The target was the bacterial TrpR-like protein YerC/YecD.

Target sequence (residues named without a prefix): MNAKLRTKETAMLCQAFLALEAEEECLAFFEDLLTVQELQSIAQRLAVAQLLDQGQTYEDIARLTGASSATISRVKRALAFGADGYRLVLDRLAKAR

Starting antibody Fv (heavy chain H: and light chain L:, each numbered sequentially): VH: QVQLLESGAVLARPGTSVKISCKASGFGIRNVAIHWVKQRPGQGLEWIGGNIVYWDSTMYDPKFQGRVTITADTSTSTVFMELSSLRSEDTAVYYCARGKNMSLAYWGQGTLVTVSS VL: DIQMTQSPSSLSASVGDRVTITCKASQDIEGMVSWYQQKPEKAPKSLIYYASRLEDGVPSRFSGSGSGTDYTLTISSLQPEDFATYYCLQNYLSPLTFGGGTKVEIK

Predicted starting complex, target first:
Amino acid sequence: MNAKLRTKETAMLCQAFLALEAEEECLAFFEDLLTVQELQSIAQRLAVAQLLDQGQTYEDIARLTGASSATISRVKRALAFGADGYRLVLDRLAKAR
Amino acid sequence: QVQLLESGAVLARPGTSVKISCKASGFGIRNVAIHWVKQRPGQGLEWIGGNIVYWDSTMYDPKFQGRVTITADTSTSTVFMELSSLRSEDTAVYYCARGKNMSLAYWGQGTLVTVSS
Amino acid sequence: DIQMTQSPSSLSASVGDRVTITCKASQDIEGMVSWYQQKPEKAPKSLIYYASRLEDGVPSRFSGSGSGTDYTLTISSLQPEDFATYYCLQNYLSPLTFGGGTKVEIK
Repeated sequence: MNAKLRTKETAMLCQAFLALEAEEECLAFFEDLLTVQELQSIAQRLAVAQLLDQGQTYEDIARLTGASSATISRVKRALAFGADGYRLVLDRLAKAR
Repeated sequence: QVQLLESGAVLARPGTSVKISCKASGFGIRNVAIHWVKQRPGQGLEWIGGNIVYWDSTMYDPKFQGRVTITADTSTSTVFMELSSLRSEDTAVYYCARGKNMSLAYWGQGTLVTVSS
Repeated sequence: DIQMTQSPSSLSASVGDRVTITCKASQDIEGMVSWYQQKPEKAPKSLIYYASRLEDGVPSRFSGSGSGTDYTLTISSLQPEDFATYYCLQNYLSPLTFGGGTKVEIK
């Protein structure tokens, strides 16, 4: 874990995310917290990670998400060699009934 | 505990259609890609297409475009592949497979389709 | 379509041998290759993903390597249960394409 990520501010942010209980609460918090561009960028990276994980091609991922090949490659490396954050979330989403 | 269970073997006549089911257990199919793979007797593996319900995205190899339809029923956790205008070269085992880890990580047992005149 | 040229198409080896199987892609696929083992009358089993990452439960004698267009599956010390057919798969561009397979047989 990157030590620069362990601050009072990031700890509070993590607790805020853990306090959210429904999609509409998430969207309301995101609307206040993030610019539209920031939210779209974060959402795009997660979509790219999920589609990569599912065996989709660069061509299809770009078409579905609008992501550049540079973004897809960066997310690919994080999915394969990162801190396993994508792996954790994607596994939980796949188990959802 | 992840399982993909395919429907049973099919004998079909040329020019007809076959619809194969792939029932998922241990995961939800909404956010997961289900791919379909063909293997002719004694031959290698050939990708047919795939589907992700959440993205409303179905992809096909152009060689099968127009003859294959992949659909899903999330209420029964089942994905279907229908192949029409059957011909003798469609005699094969058809696998469904779940995407994970940038690969086809889990496979059904395969469905033998035999097309005979 | 991306062609995956797999070689050799077959090989004979003894238990304990080091086995190397290659796939050459017709263009750079940025490590988007996975490897599968298939025994007769059975579904394929995933071994290696993203060129070099080992699937859970796969013995450490299996390894993958490569970049760009050239990729390799290696079995460091062949075991009796490893006699099977092996396939590579690229998922960089649609349609997904498999290599032609490599049948590993007892010498």

Every structure and binding outcome here came from computation, not from experiment.

## Mutant 1

H:p.Arg30Tyr/H:p.Lys100Tyr changed CDR-H1 and CDR-H3. H:Arg30 had no steady contact, while H:Lys100 bonded backbone to backbone with Asp53, lay against Arg87 and formed a salt bridge with Asp91. The short version: better predicted binding, so both mutations were carried forward.

H:Tyr30 gained packing and a backbone hydrogen bond with Arg97. H:Tyr100 kept the Asp53 bond, and both packed against and hydrogen-bonded to Arg87 and Asp91. Tyrosine's ring and hydroxyl probably suited these charged neighbours, though neither mutation was tested alone.

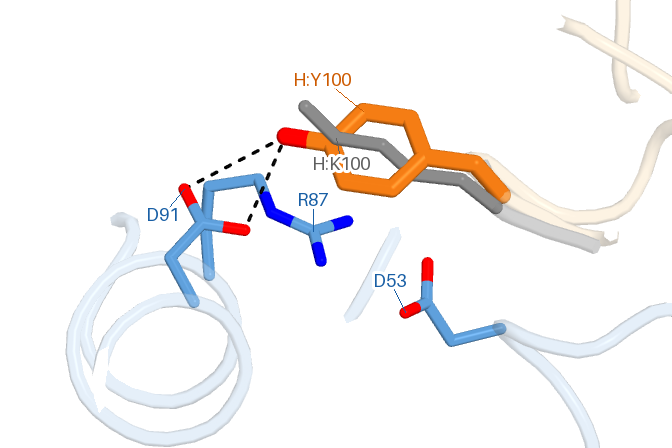
H:p.Lys100Tyr beside Asp53, Arg87 and Asp91, with the old side chain gray, the new one orange and target residues blue. In every panel, a dashed line is a polar contact in that particular model; a bond that most other predictions lack is treated as absent in the text.

## Mutant 2

In H:p.Ile29Phe/H:p.Asn101Ser, the isoleucine had grazed Arg97, and the asparagine had hydrogen-bonded to Asp53 through its backbone and to Arg87 through its side chain. This variant was a drop, predicted to bind worse than the best design so far.

H:Phe29 remained marginal, and serine kept Asp53 but lost Arg87, probably for lack of reach. CDR-H1 also lost backbone bonds to Gln50, Gln54 and Arg97.

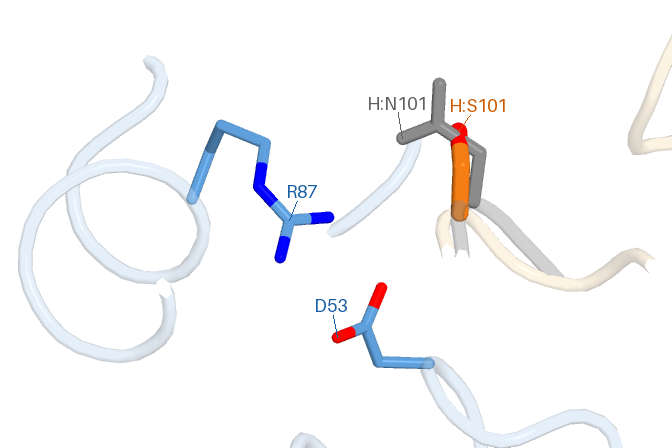
H:p.Asn101Ser with Asp53 and Arg87.

## Mutant 3

H:p.Gly99Leu/L:p.Glu30Ile replaced a CDR-H3 glycine whose backbone bonded to Gln54, and a CDR-L1 glutamate that hydrogen-bonded to Tyr58, Ser73 and Lys76 and paired with the lysine's charge. The pair was predicted to make the binder much looser.

No reliable complex emerged. Leucine may have crowded the glycine's site, and isoleucine could not supply glutamate's polar side-chain bonds.

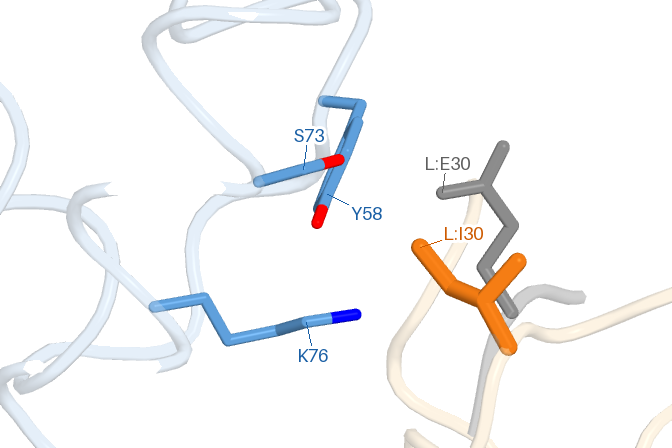
L:p.Glu30Ile with Tyr58, Ser73 and Lys76.

## Mutant 4

H:p.Ile52Thr/H:p.Gly99Lys altered the CDR-H2 residue resting on Gln56 and the glycine bonded to Gln54. In short, computed binding was far worse.

H:Thr52 hydrogen-bonded to Gln56 and touched Gln54, while H:Lys99 pressed against Gln54 and Gly55. The backbone bonds from H:99 and H:Ala33 to Gln54 disappeared, suggesting that added bulk disturbed a close fit.

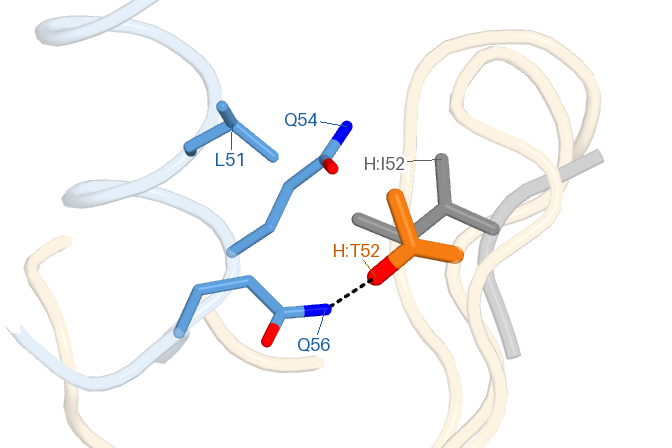
H:p.Ile52Thr with Leu51, Gln54 and Gln56.

## Mutant 5

H:p.Tyr30Lys/H:p.Tyr100Glu exchanged the tyrosine on Arg97 and the one on Asp53, Arg87 and Asp91. The variant was set aside, being predicted to bind worse.

H:Lys30 found no steady partner. H:Glu100 kept only the Asp53 backbone bond and put a negative charge near Asp91. Repulsion and lost ring packing plausibly both contributed.

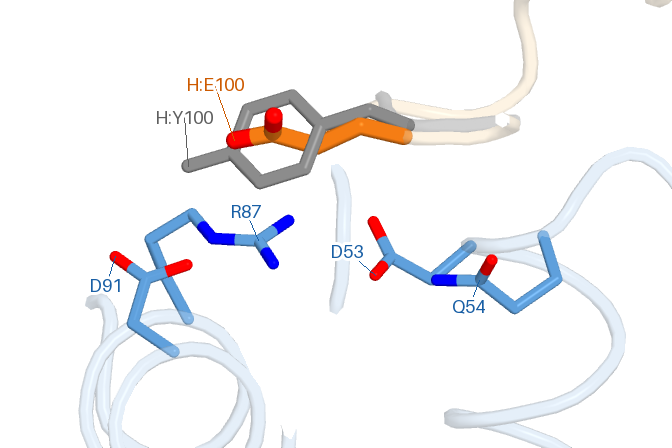
H:p.Tyr100Glu with Asp53, Gln54, Arg87 and Asp91.

## Mutant 6

H:p.Asn31Leu/H:p.Ala33Ser changed CDR-H1 residues whose backbones bonded to Gln50 and Gln54, respectively; the alanine also packed against Gln54. The binder was expected to be neither tighter nor looser, and neither mutation was kept.

Both backbone bonds survived, as bonds that need no particular side chain often do. H:Leu31 added packing on Leu93, and H:Ser33 a bond to the Gln54 backbone, without evident benefit.

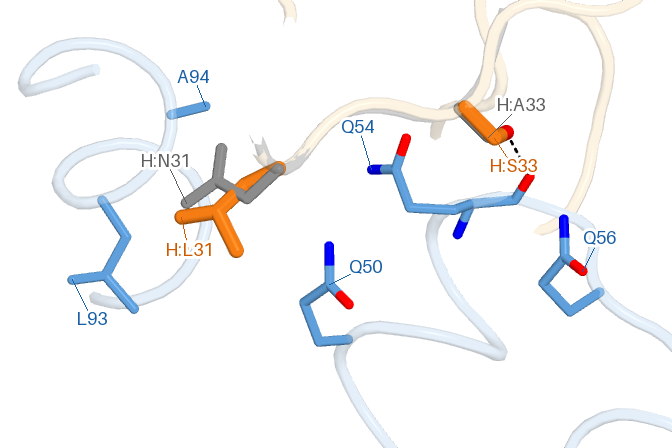
H:p.Asn31Leu/H:p.Ala33Ser with Gln50, Gln54, Gln56, Leu93 and Ala94.

## Mutant 7

H:p.Tyr30Asp/H:p.His35Leu/H:p.Asn101Leu/H:p.Ser103Val replaced the tyrosine on Arg97, a histidine bonded to the Gln54 backbone, the asparagine holding Asp53 and Arg87, and a serine skimming Asp53. The short version: much worse predicted binding.

The complex could not be modelled with confidence. Three polar side chains had become hydrophobic around a hydrogen-bonded patch, a plausible cause, but no single mutation could be blamed.

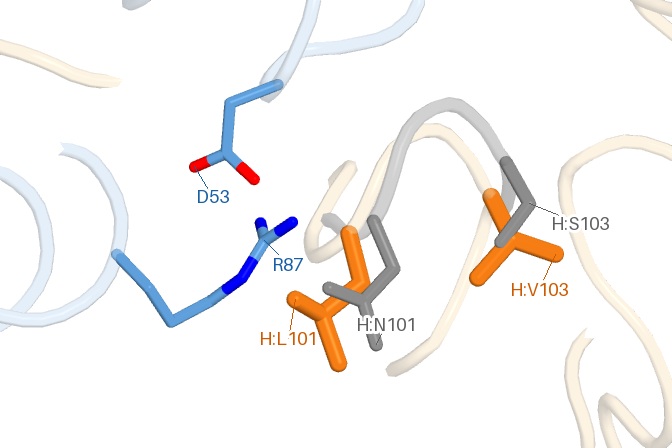
H:p.Asn101Leu/H:p.Ser103Val with Asp53 and Arg87.

## Mutant 8

H:p.Ala33Gly/H:p.Gly99Lys changed two small residues whose backbones bonded to Gln54. This variant was dropped, being predicted to bind far worse.

It gave no dependable pose. If lysine at H:99 was too bulky, trimming H:33 did not compensate.

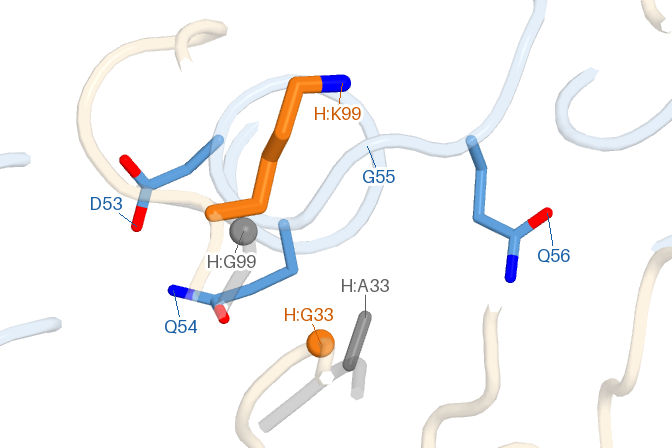
H:p.Ala33Gly/H:p.Gly99Lys with Asp53, Gln54, Gly55 and Gln56.

## Mutant 9

L:p.Glu30Tyr/L:p.Leu93Glu replaced the glutamate engaging Tyr58, Ser73 and Lys76, and a CDR-L3 leucine brushing Thr57 and Glu59. Predicted binding was about level with the best design so far, which stood.

L:Tyr30 retained only the backbone bond to Lys76, and L:Glu93 hardly met the target. The salt bridge thus seemed dispensable, which pointed suspicion in mutant 3 toward H:Leu99.

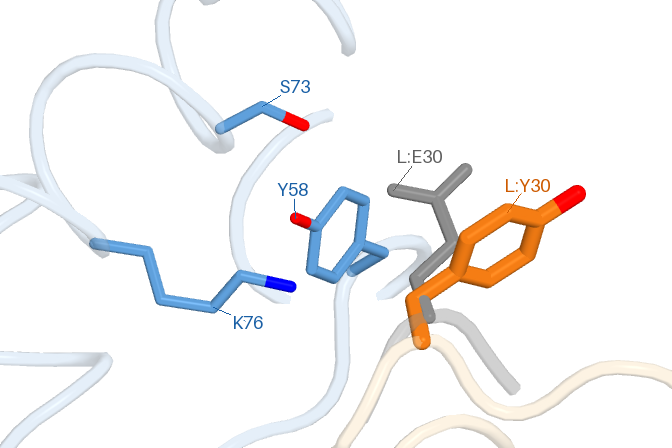
L:p.Glu30Tyr with Tyr58, Ser73 and Lys76.

## Mutant 10

H:p.Asn31Leu/H:p.His35Gln altered the residues bonded to Gln50 and to the Gln54 backbone. In brief, predicted binding was about the same, and the pair was not adopted.

H:Leu31 again kept Gln50 and reached Leu93, while H:Gln35 only grazed Gln54 and Gln56. The histidine's bond appeared expendable, unless the leucine offset its loss.

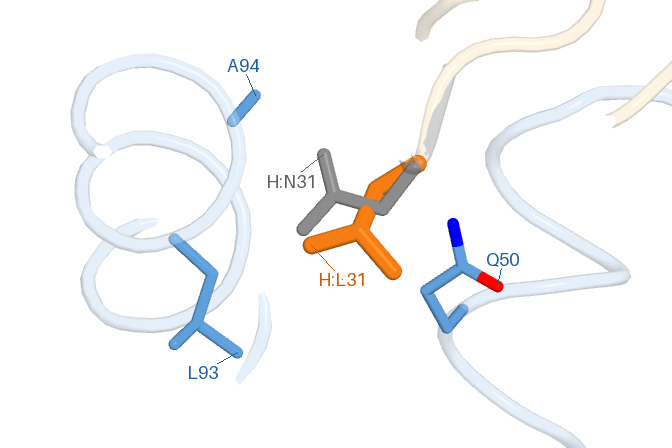
H:p.Asn31Leu with Gln50, Leu93 and Ala94.

## Mutant 11

H:p.Tyr54Val/L:p.Tyr92His replaced a CDR-H2 tyrosine with no steady contact and a CDR-L3 tyrosine that packed on Tyr58 and bonded to it backbone to backbone. This variant was a keeper, predicted to bind better, and became the best design so far.

H:Val54 just reached Gln50, and L:His92 preserved both Tyr58 contacts. Elsewhere, L:Arg53 settled against Ala80 and L:Leu93 against Glu59, H:Ile52 shifted from Gln56 to Gln54, and L:Glu30 lost hydrogen bonds to Ser73 and Lys76. These changes did not clearly explain the gain.

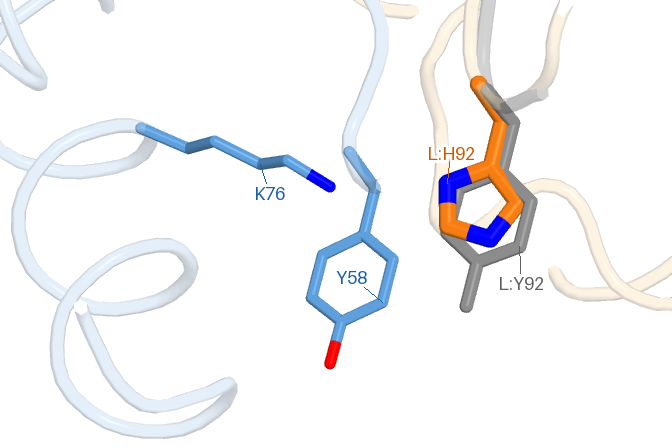
L:p.Tyr92His with Tyr58 and Lys76.

## Mutant 12

H:p.Ser103Tyr/L:p.Ser52Asn changed serines in faint contact with Asp53 and Phe81, respectively. The pair was predicted to make the binder far looser than the best design so far.

H:Tyr103 stayed marginal, L:Asn52 had no steady partner, and L:Arg53 lost its packing on Ala80. Such small contact changes left the large decline unexplained.

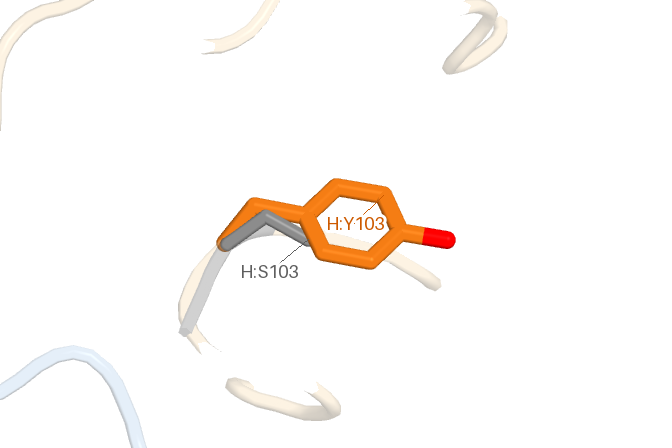
H:p.Ser103Tyr, with no target residue close enough to be drawn.

## Mutant 13

H:p.Gly26Tyr/H:p.Gly28Met/L:p.Tyr50Ile/L:p.Asn91Gln spanned both chains. H:Gly26 had grazed Lys95, H:Gly28 and L:Asn91 had bonded to the backbones of Ala94 and Gly55, and L:Tyr50 had covered Lys76, Ala80 and Phe81. The short version: predicted binding was far weaker.

The Ala94 and Gly55 bonds persisted, and H:Tyr26 made no steady contact. H:Met28 lay along Lys95 to Arg97, possibly displacing H:Tyr30, which lost Arg97. L:Ile50 no longer reached Phe81, and L:Glu30 traded its salt bridge for hydrogen bonds. Losing both tyrosine contacts may have mattered most.

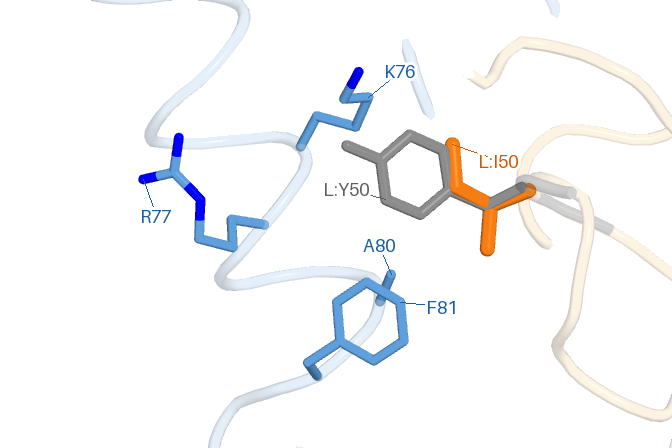
L:p.Tyr50Ile with Lys76, Arg77, Ala80 and Phe81.

## Mutant 14

H:p.Ile29Leu/H:p.Asn101Asp/L:p.His92Gln/L:p.Ser94Pro replaced the isoleucine skimming Arg97, the asparagine holding Asp53 and Arg87, the histidine on Tyr58, and a serine brushing Thr57 and Glu59. The variant was discarded, with much poorer predicted binding.

No trustworthy pose was found. Aspartate might have been repelled by Asp53, or proline might have reshaped CDR-L3.

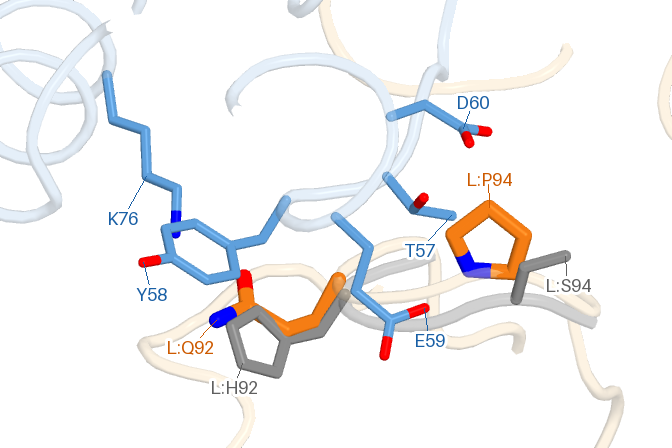
L:p.His92Gln/L:p.Ser94Pro laid onto the earlier design's pose, with Thr57, Tyr58, Glu59, Asp60 and Lys76.

## Mutant 15

In H:p.Asn31Tyr/H:p.Ile52Leu/L:p.Gly31Lys/L:p.Glu55Gln, the asparagine had bonded to Gln50 and the Leu93 backbone, the isoleucine had rested on Gln54, and neither light-chain residue had a steady contact. The set was predicted to make the binder tighter, and all four mutations were carried forward.

H:Tyr31 kept the Gln50 backbone bond and packed on both Leu93 and Arg97. H:Leu52 lay against Gln56, H:Val32 met Ala94, and the new light-chain residues stayed unengaged. The ring's reach to Arg97, which leucine had lacked, was a plausible but unisolated cause.

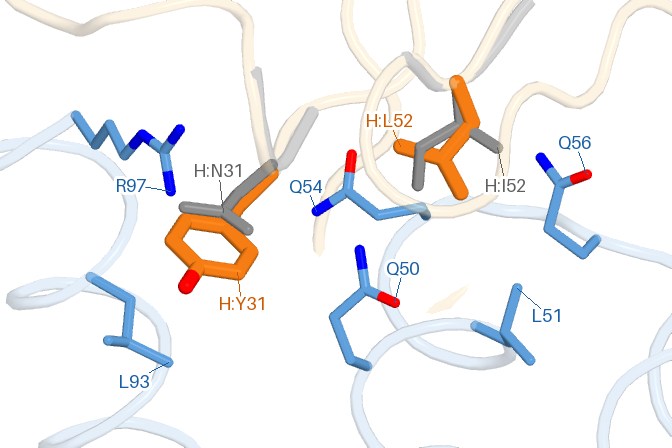
H:p.Asn31Tyr/H:p.Ile52Leu with Gln50, Leu51, Gln54, Gln56, Leu93 and Arg97.

## Mutant 16

H:p.Ile29Leu/H:p.Val32Glu/H:p.Gly99Glu/L:p.Leu93Tyr changed residues that had, in order, grazed Arg97, packed on Ala94, bonded to Gln54 and rested on Glu59. In short, computed binding was much worse.

The model gave no confident complex. Glutamate probably fitted poorly against nonpolar Ala94, and H:99 had again acquired a side chain, this time an acidic one near Asp53.

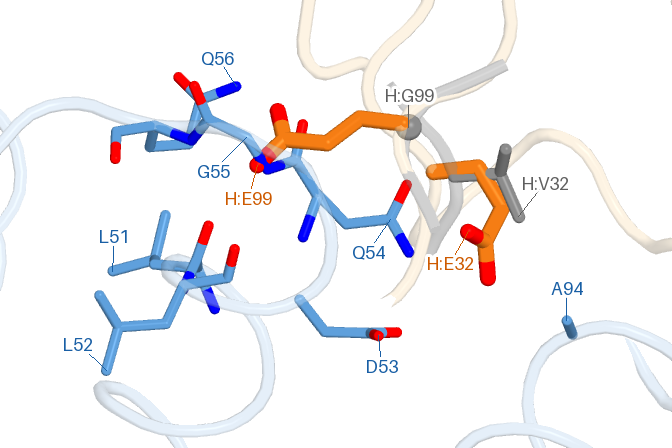
H:p.Val32Glu/H:p.Gly99Glu laid onto the earlier design's pose, with Asp53, Gln54, Gly55, Gln56 and Ala94.

## Mutant 17

H:p.Phe27Tyr/H:p.Gly28Asp/H:p.Ala33Gly/L:p.Glu30Asp altered a phenylalanine brushing Ala94, the glycine bonded to Ala94, the alanine on Gln54 and the glutamate paired with Lys76. This variant was a drop, expected to bind worse.

The backbone bonds at H:28 and H:33 and the salt bridge survived, and H:Tyr27 remained peripheral. However, H:Gly33 no longer packed on Gln54, and both H:Tyr30 and H:Tyr31 lost Arg97. As in mutant 13, a side chain at H:28 may have disturbed the loop.

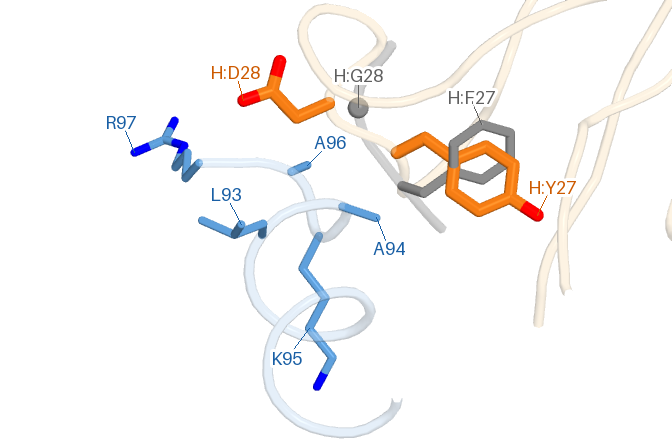
H:p.Phe27Tyr/H:p.Gly28Asp with Leu93, Ala94, Lys95, Ala96 and Arg97.

## What the predictions favored

The best design overall was mutant 15, which included the mutations of mutants 1 and 11. It had a confidently modelled interface and was predicted to bind far better than the start.

Final sequence: VH: QVQLLESGAVLARPGTSVKISCKASGFGIYYVAIHWVKQRPGQGLEWIGGNLVVWDSTMYDPKFQGRVTITADTSTSTVFMELSSLRSEDTAVYYCARGYNMSLAYWGQGTLVTVSS VL: DIQMTQSPSSLSASVGDRVTITCKASQDIEKMVSWYQQKPEKAPKSLIYYASRLQDGVPSRFSGSGSGTDYTLTISSLQPEDFATYYCLQNHLSPLTFGGGTKVEIK

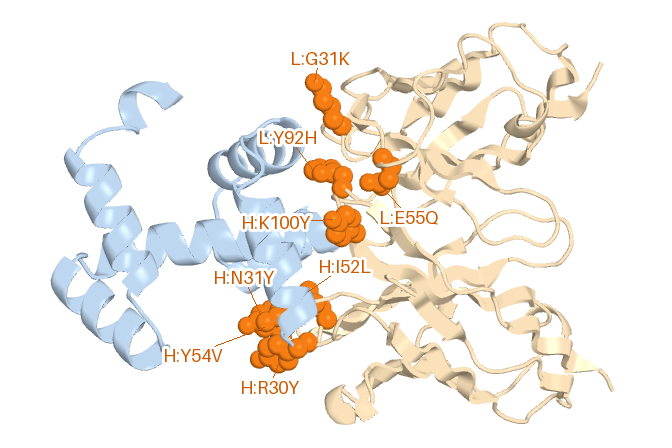
The final complex, with the target pale blue, the binder pale orange and side chains that differ from the start as orange spheres.

At the centre, the predictions favored a close, hydrogen-bonded fit to Asp53, Gln54 and Gly55, supplied by H:Ala33, H:His35, H:99 to H:102 and L:Asn91. Glycine at H:99 and asparagine at H:101 looked best left alone: every replacement accompanied worse predicted binding, although always alongside other mutations.

Around this centre, they favored aromatic rings: H:Tyr100 on Arg87 and Asp91, H:Tyr30 and H:Tyr31 on Arg97, L:Tyr50 on Lys76, Ala80 and Phe81, and histidine or tyrosine at L:92 on Tyr58. H:Trp55, on Ala47, Leu51 and Leu64, and H:Met102, on Leu52, Lys76, Leu79 and Ala80, provided hydrophobic packing but were never varied. The L:Glu30 salt bridge and H:His35 bond seemed more negotiable.

The predictions disfavored bulk at H:99, side chains at H:28, acids near Asp53, Asp91 or Ala94, and changes that pulled CDR-H1 away from Arg97.